The target is a DUF4286 domain-containing protein from Bacteroidota: MILYNVTVNVDKDAETEWLNWMRETHIPDVLATGMFLENKLYRILHDSEDGSINYSVQYFAENMDKLNEYMQVHSKKLQQDVQIKFQDRVVSFRTLLQAVE

The starting nanobody, numbered sequentially along its chain, is: EVQLVESGGGLVQPGGSLRLSCAASGFTFSNHVMSWVRQAPGKGLEWIGRIRSSGTAQYNPSLKSLVTISRDNSKNTLYLQMNSLRAEDTATYYCARVRKILLAPGRNDYIPEYWGQGTTVTVSS

Every structure and binding outcome here is a computer prediction, and none has been measured.

What is the expected effect of N to L at position 108, in the binder's CDR3? It is expected to enhance binding, and this variant becomes the incumbent. N108 only grazes the target's N9, D50 and V91, whereas leucine settles against N9, on a strand. A nonpolar side chain may cover that surface better. Elsewhere, the binder's H32 gains a hydrogen bond to target Q87, while its N31 loses a backbone bond to target D88.

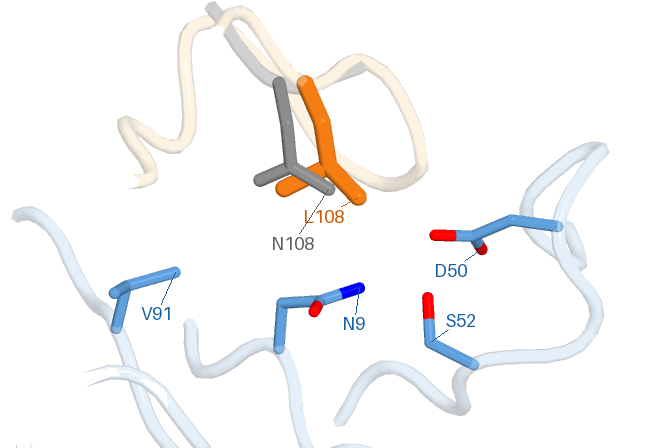
N to L at position 108 beside target N9, D50 and V91, with the old side chain gray, the new one orange and target residues blue. Each close-up shows one of several predicted models, with close polar atoms joined by dashes; some don't hold up in repeat predictions, and the text doesn't count them.

Is binding enhanced by L to H at position 102, also in CDR3? No, predicted binding is greatly diminished. L102 lies across the target's strand residues T7, V8, N9, V91 and F93, and with histidine the binder cannot be placed reliably. This largely nonpolar patch probably suits a polar ring poorly.

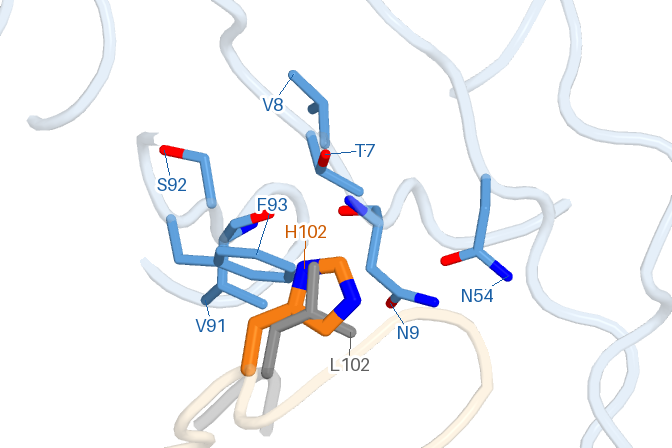
L to H at position 102, among target T7, V8, N9, V91 and F93.

Does L to F at position 102 bring stronger binding than the incumbent's? No, modelled binding weakens. Phenylalanine keeps leucine's partners and also reaches target N54 and S92, but the backbone of binder G106 loses its hydrogen bond to N54. The larger ring may nudge the loop out of place, so touching more need not mean fitting better.

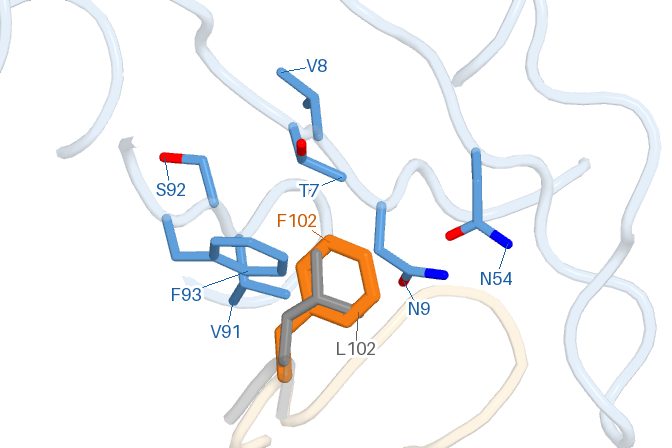
L to F at position 102, with target N9, N54, V91, S92 and F93.

Would the binder lose or gain grip with S to R at position 53, in CDR2, and K to D at position 100, in CDR3? Its predicted grip would loosen sharply, leaving no dependable binding arrangement. In the incumbent, S53 hydrogen-bonds to target D13, while K100 forms a salt bridge with target D11 and hydrogen-bonds to N9 and the D88 backbone. Aspartate could be repelled by these acidic neighbors, though the trial cannot separate the two mutations.

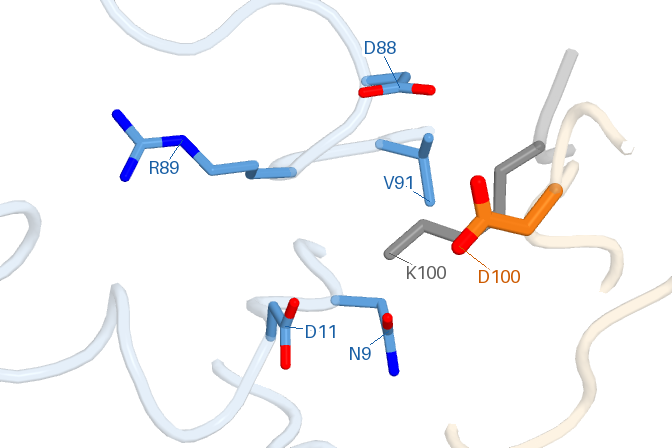
K to D at position 100, near target N9, D11, D88 and V91.

Is N to F at position 31, in CDR1, beneficial, detrimental or neutral? It is predicted to be beneficial, and it joins L108 in the incumbent. Asparagine's hydrogen bonds to target Q87 and R89 give way to a ring resting against Q83, I84 and Q87. That broader packing seems to outweigh the lost polar contacts, which include bonds from binder H32 to target Q87 and from binder K100 to target N9.

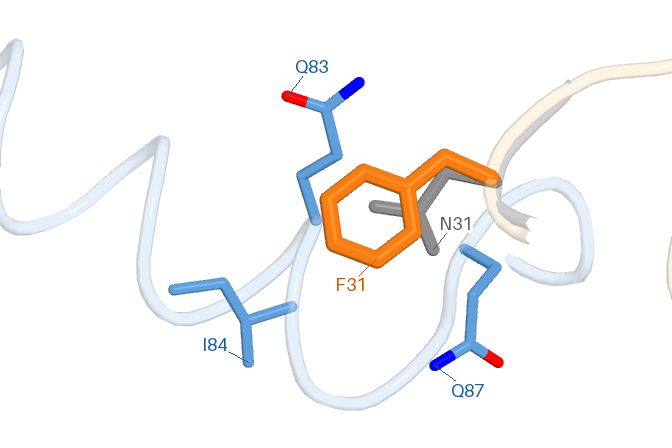
N to F at position 31 beside target Q83, I84 and Q87, with the old binder laid onto the new pose.

What should we expect from A to I at position 104, in CDR3? We should expect diminished binding. Either side chain merely brushes target F93, and with isoleucine the binder's L102 loses contact with target V91. The added bulk appears to disturb a neighbor without finding a place of its own.

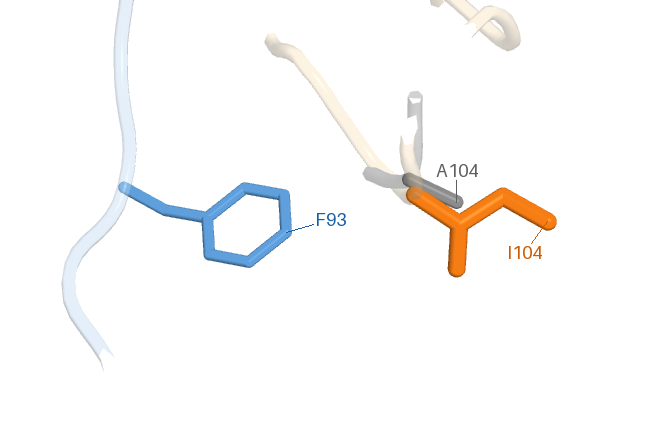
A to I at position 104, next to target F93.

Is binding improved by V to L at position 33, in CDR1? No, computed binding is diminished. Both side chains rest against target D88, so the contacts do not explain the difference.

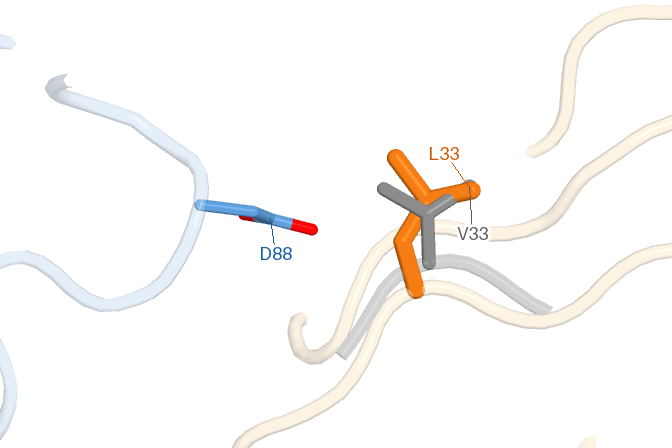
V to L at position 33, next to target D88.

Does L to F at position 102 strengthen binding now that the binder carries F31? No, predicted binding weakens again. As before, the ring adds target N54 and S92 to leucine's contacts, and binder G106 loses its backbone bond to N54. The repetition suggests a local problem of fit.

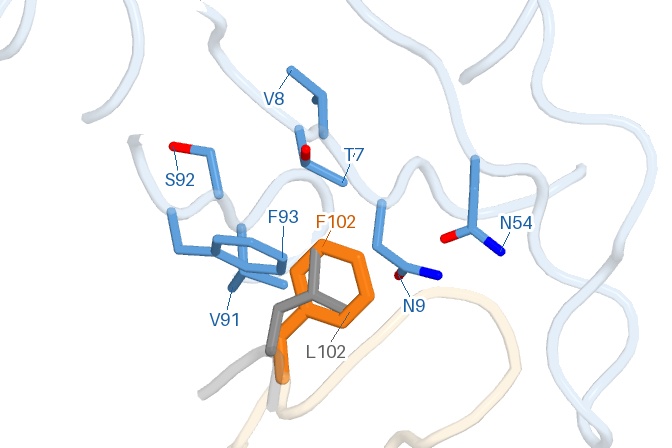
L to F at position 102, among target T7, N9, N54, S92 and F93.

Would L to K at position 102 tighten or loosen the binder's grip? Its modelled grip would loosen severely, and no credible placement emerges. Lysine presumably brings a charge into the patch around target V8, V91 and F93, where leucine sits without the cost of stripping water from a charged group.

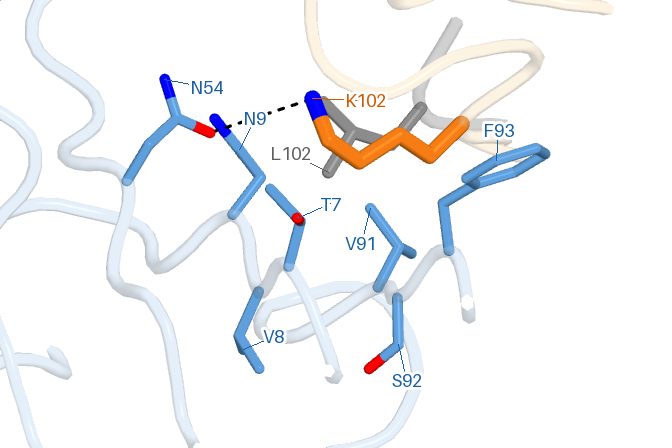
L to K at position 102, with target T7, V8, V91 and F93.

Are F to T at position 31 and L to W at position 102, taken together, beneficial, detrimental or neutral? They are predicted to be strongly detrimental, and the complex is too uncertain for its contacts to be read. Threonine removes the ring that lies against target Q83, I84 and Q87, while tryptophan may be too large for leucine's place on the strands. Either or both could be responsible.

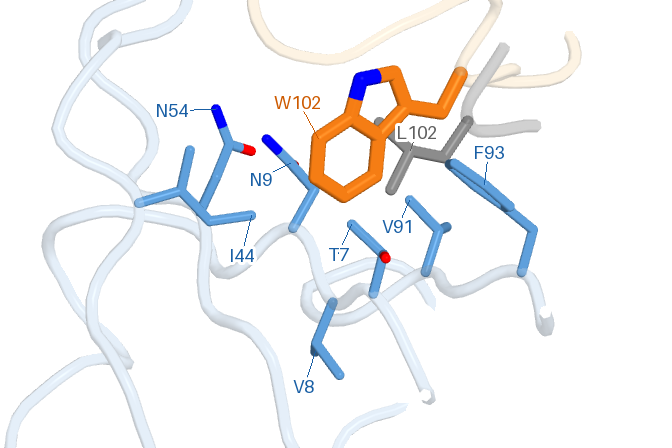
L to W at position 102, among target T7, I44, N54, V91 and F93.

What effect is expected from K to H at position 100 with L to Y at position 108? Binding is expected to fall steeply, and the binder finds no reliable position. Histidine is shorter than lysine and mostly uncharged, so it is unlikely to keep the salt bridge to target D11. Tyrosine may crowd the spot where leucine meets target N9, but neither mutation can be blamed alone.

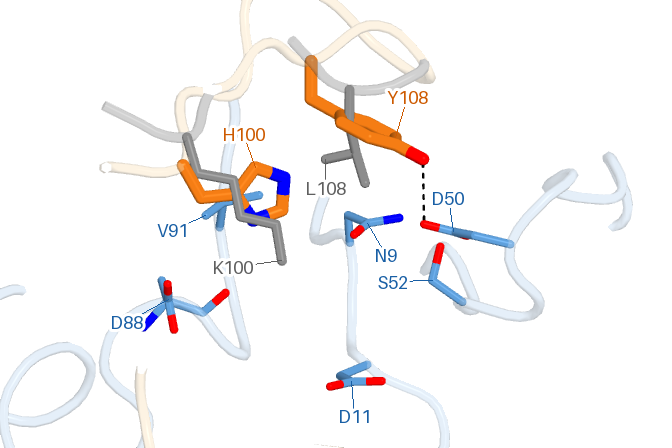
K to H at position 100 and L to Y at position 108, near target N9, D11, D50 and D88.

Is binding enhanced by R to S at position 52, in CDR2? No, predicted binding is essentially unaltered, and the incumbent keeps arginine. The salt bridge to target D11 disappears, and serine only skims D50. However, binder S53 gains a hydrogen bond to target D11, and binder T56 gains one to the backbone of target D50, which may compensate.

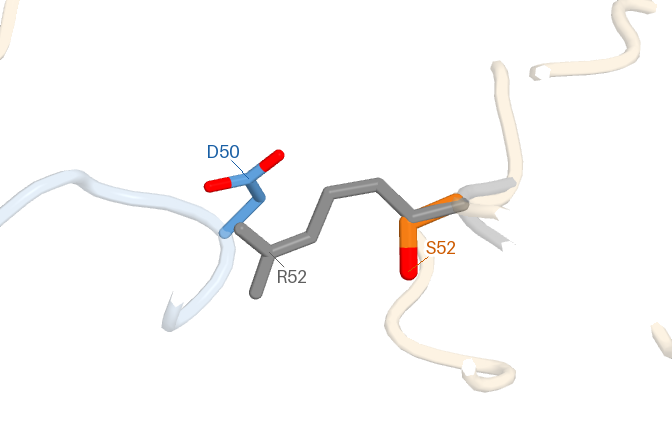
R to S at position 52 near target D50, with the old binder overlaid on the new pose.

Do K to L at position 100 and D to L at position 109, both in CDR3, bring stronger binding? Yes, stronger binding is predicted, and both enter the incumbent. L100 gives up lysine's salt bridge to target D11, but stays against V91 and hydrogen-bonds to D88 through its own backbone. Binder R52 now presses against target D11 and bonds to N9, and binder H32 regains its bond to target Q87.

Position 109 makes no lasting target contact before or after, although removing a negative charge could help near an acidic surface. The credit belongs to the pair, since neither mutation is tested alone.

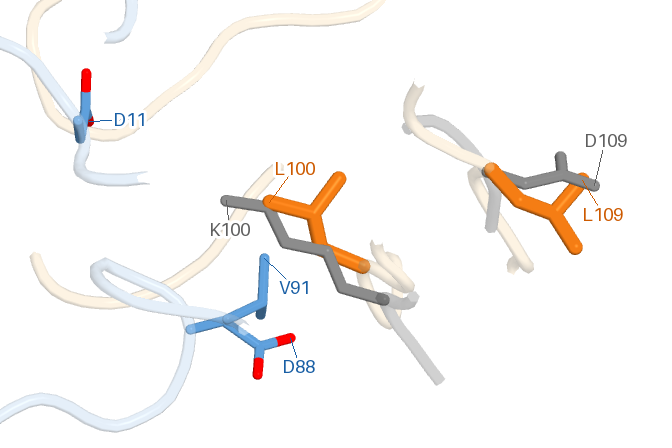
K to L at position 100 and D to L at position 109, with target D11, D88 and V91.

Would the binder lose or gain grip with Y to F at position 110, in CDR3? Its computed grip would loosen. Tyrosine has a glancing contact with target D50, and phenylalanine has no consistent partner on the target. The hydroxyl may help there or support the loop, but so faint a contact explains little.

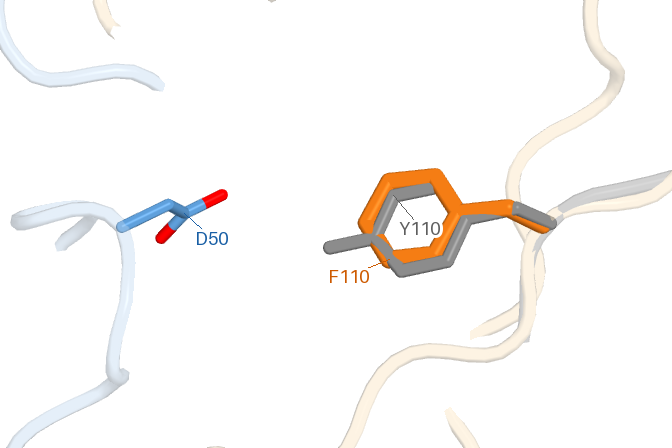
Y to F at position 110, near target D50.

With L100 and L109 in the binder, is R to S at position 52 beneficial, detrimental or neutral? This time it is predicted to be highly detrimental. Arginine now forms salt bridges with target D11 and D50 and hydrogen bonds with target N9 and S52, whereas serine scarcely reaches target D88. The binder shifts, and its F31 moves from target Q87 and R89 to Q83 and I84. Arginine apparently matters much more once binder K100 no longer shares the work at D11, so a neutral result need not survive a change of background.

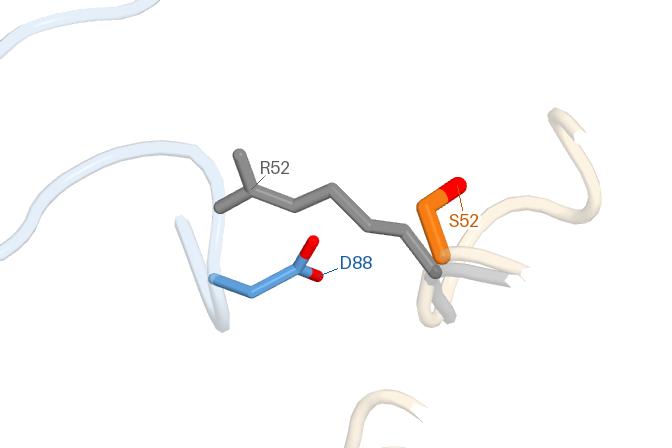
R to S at position 52 near target D88, with the old binder superimposed on the new pose.

What is the expected effect of R to G at position 99, in CDR3? It is expected to diminish binding greatly. Arginine only brushes target D88, and glycine makes no stable contact. Yet the effects spread: despite new contacts to D88 elsewhere, binder H32 loses its bond to target Q87, and binder R52 its bond to target N9. R99 may help hold the loops in shape, which flexible glycine would do poorly.

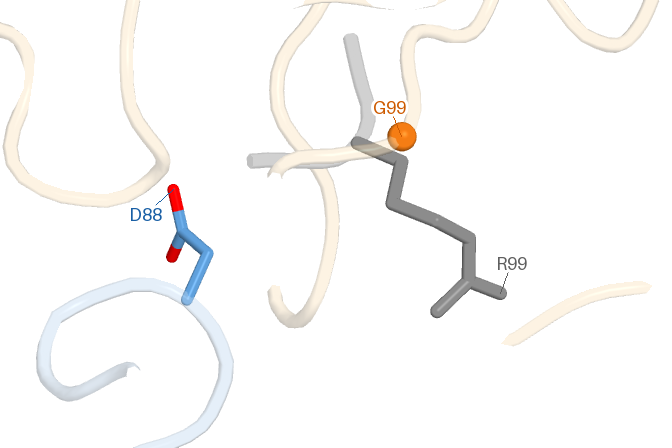
R to G at position 99, beside target D88.

Is binding enhanced by A to G at position 104? No, modelled binding is diminished. Both residues make only marginal contact with target F93, so the contacts offer little explanation. Since isoleucine also loses here, alanine may restrain the loop without crowding it.

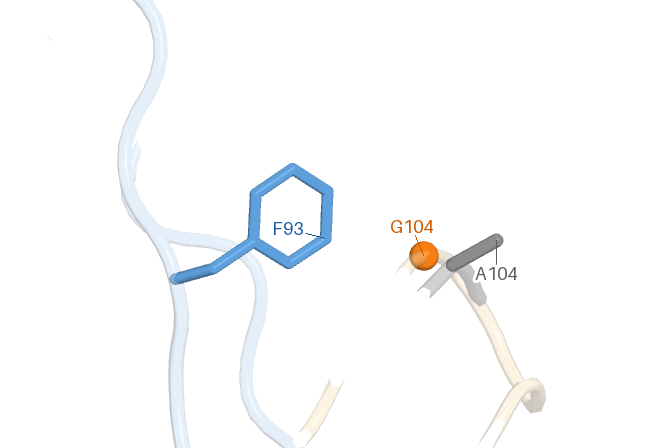
A to G at position 104, beside target F93.

Does L to G at position 108 bring stronger binding than the incumbent's? No, predicted binding weakens greatly. Glycine cannot replace leucine's packing against target N9, and binder R52 loses its hydrogen bond to target S52. Together with the first trial, this suggests that leucine fills a useful space.

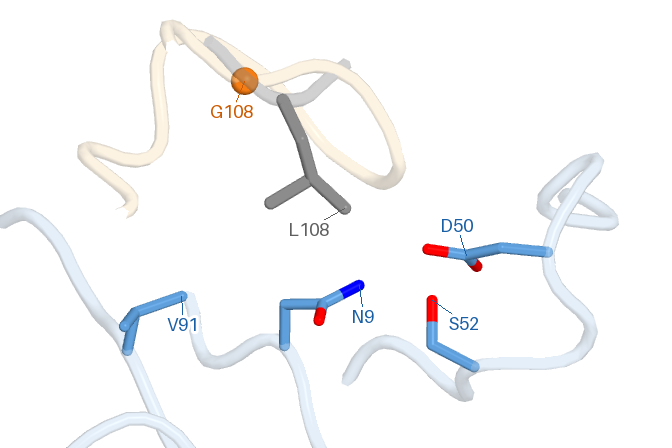
L to G at position 108, with target N9, D50, S52 and V91.

Which design comes out best overall? It is the one carrying N to F at position 31, K to L at position 100, N to L at position 108 and D to L at position 109. It is predicted to bind far better than the starting nanobody, with moderate confidence in the modelled interface.

Its sequence is: EVQLVESGGGLVQPGGSLRLSCAASGFTFSFHVMSWVRQAPGKGLEWIGRIRSSGTAQYNPSLKSLVTISRDNSKNTLYLQMNSLRAEDTATYYCARVRLILLAPGRLLYIPEYWGQGTTVTVSS

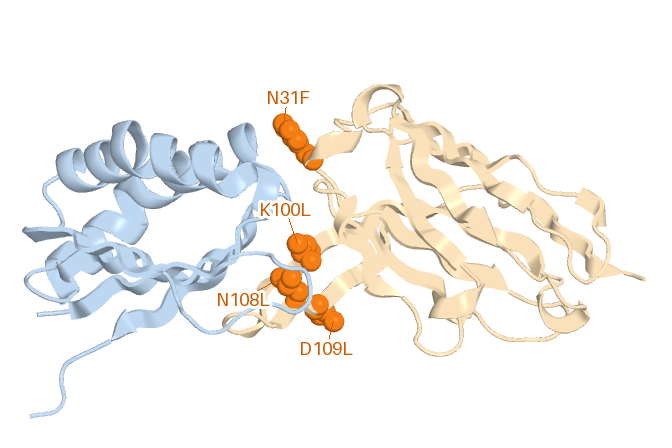
The whole final complex, with the target pale blue, the binder pale orange and the side chains that differ from the start as orange spheres.

What, then, does this target want from a binder? The predictions favor moderately sized nonpolar side chains in CDR3 against the target's strands: L102 across T7, V8, N9, V91 and F93, L108 on N9, and P105 on T7, F93 and the nearby loop residue I44. They also favor the binder's L100, against target V91, in combination with L109. In CDR1 they favor an aromatic ring at position 31 beside target Q87. In CDR2 they favor arginine at position 52 facing the target's acidic D11 and D50, particularly once positions 100 and 109 are leucines.

The predictions disfavor polar, charged or aromatic replacements for binder L102, including those that cost G106 its backbone bond to target N54. They also argue against extra bulk at binder positions 33 and 104, glycine at 99, 104 or 108, and removal of the Y110 hydroxyl. Even residues that hardly meet the target, such as the binder's R99, can be worth keeping.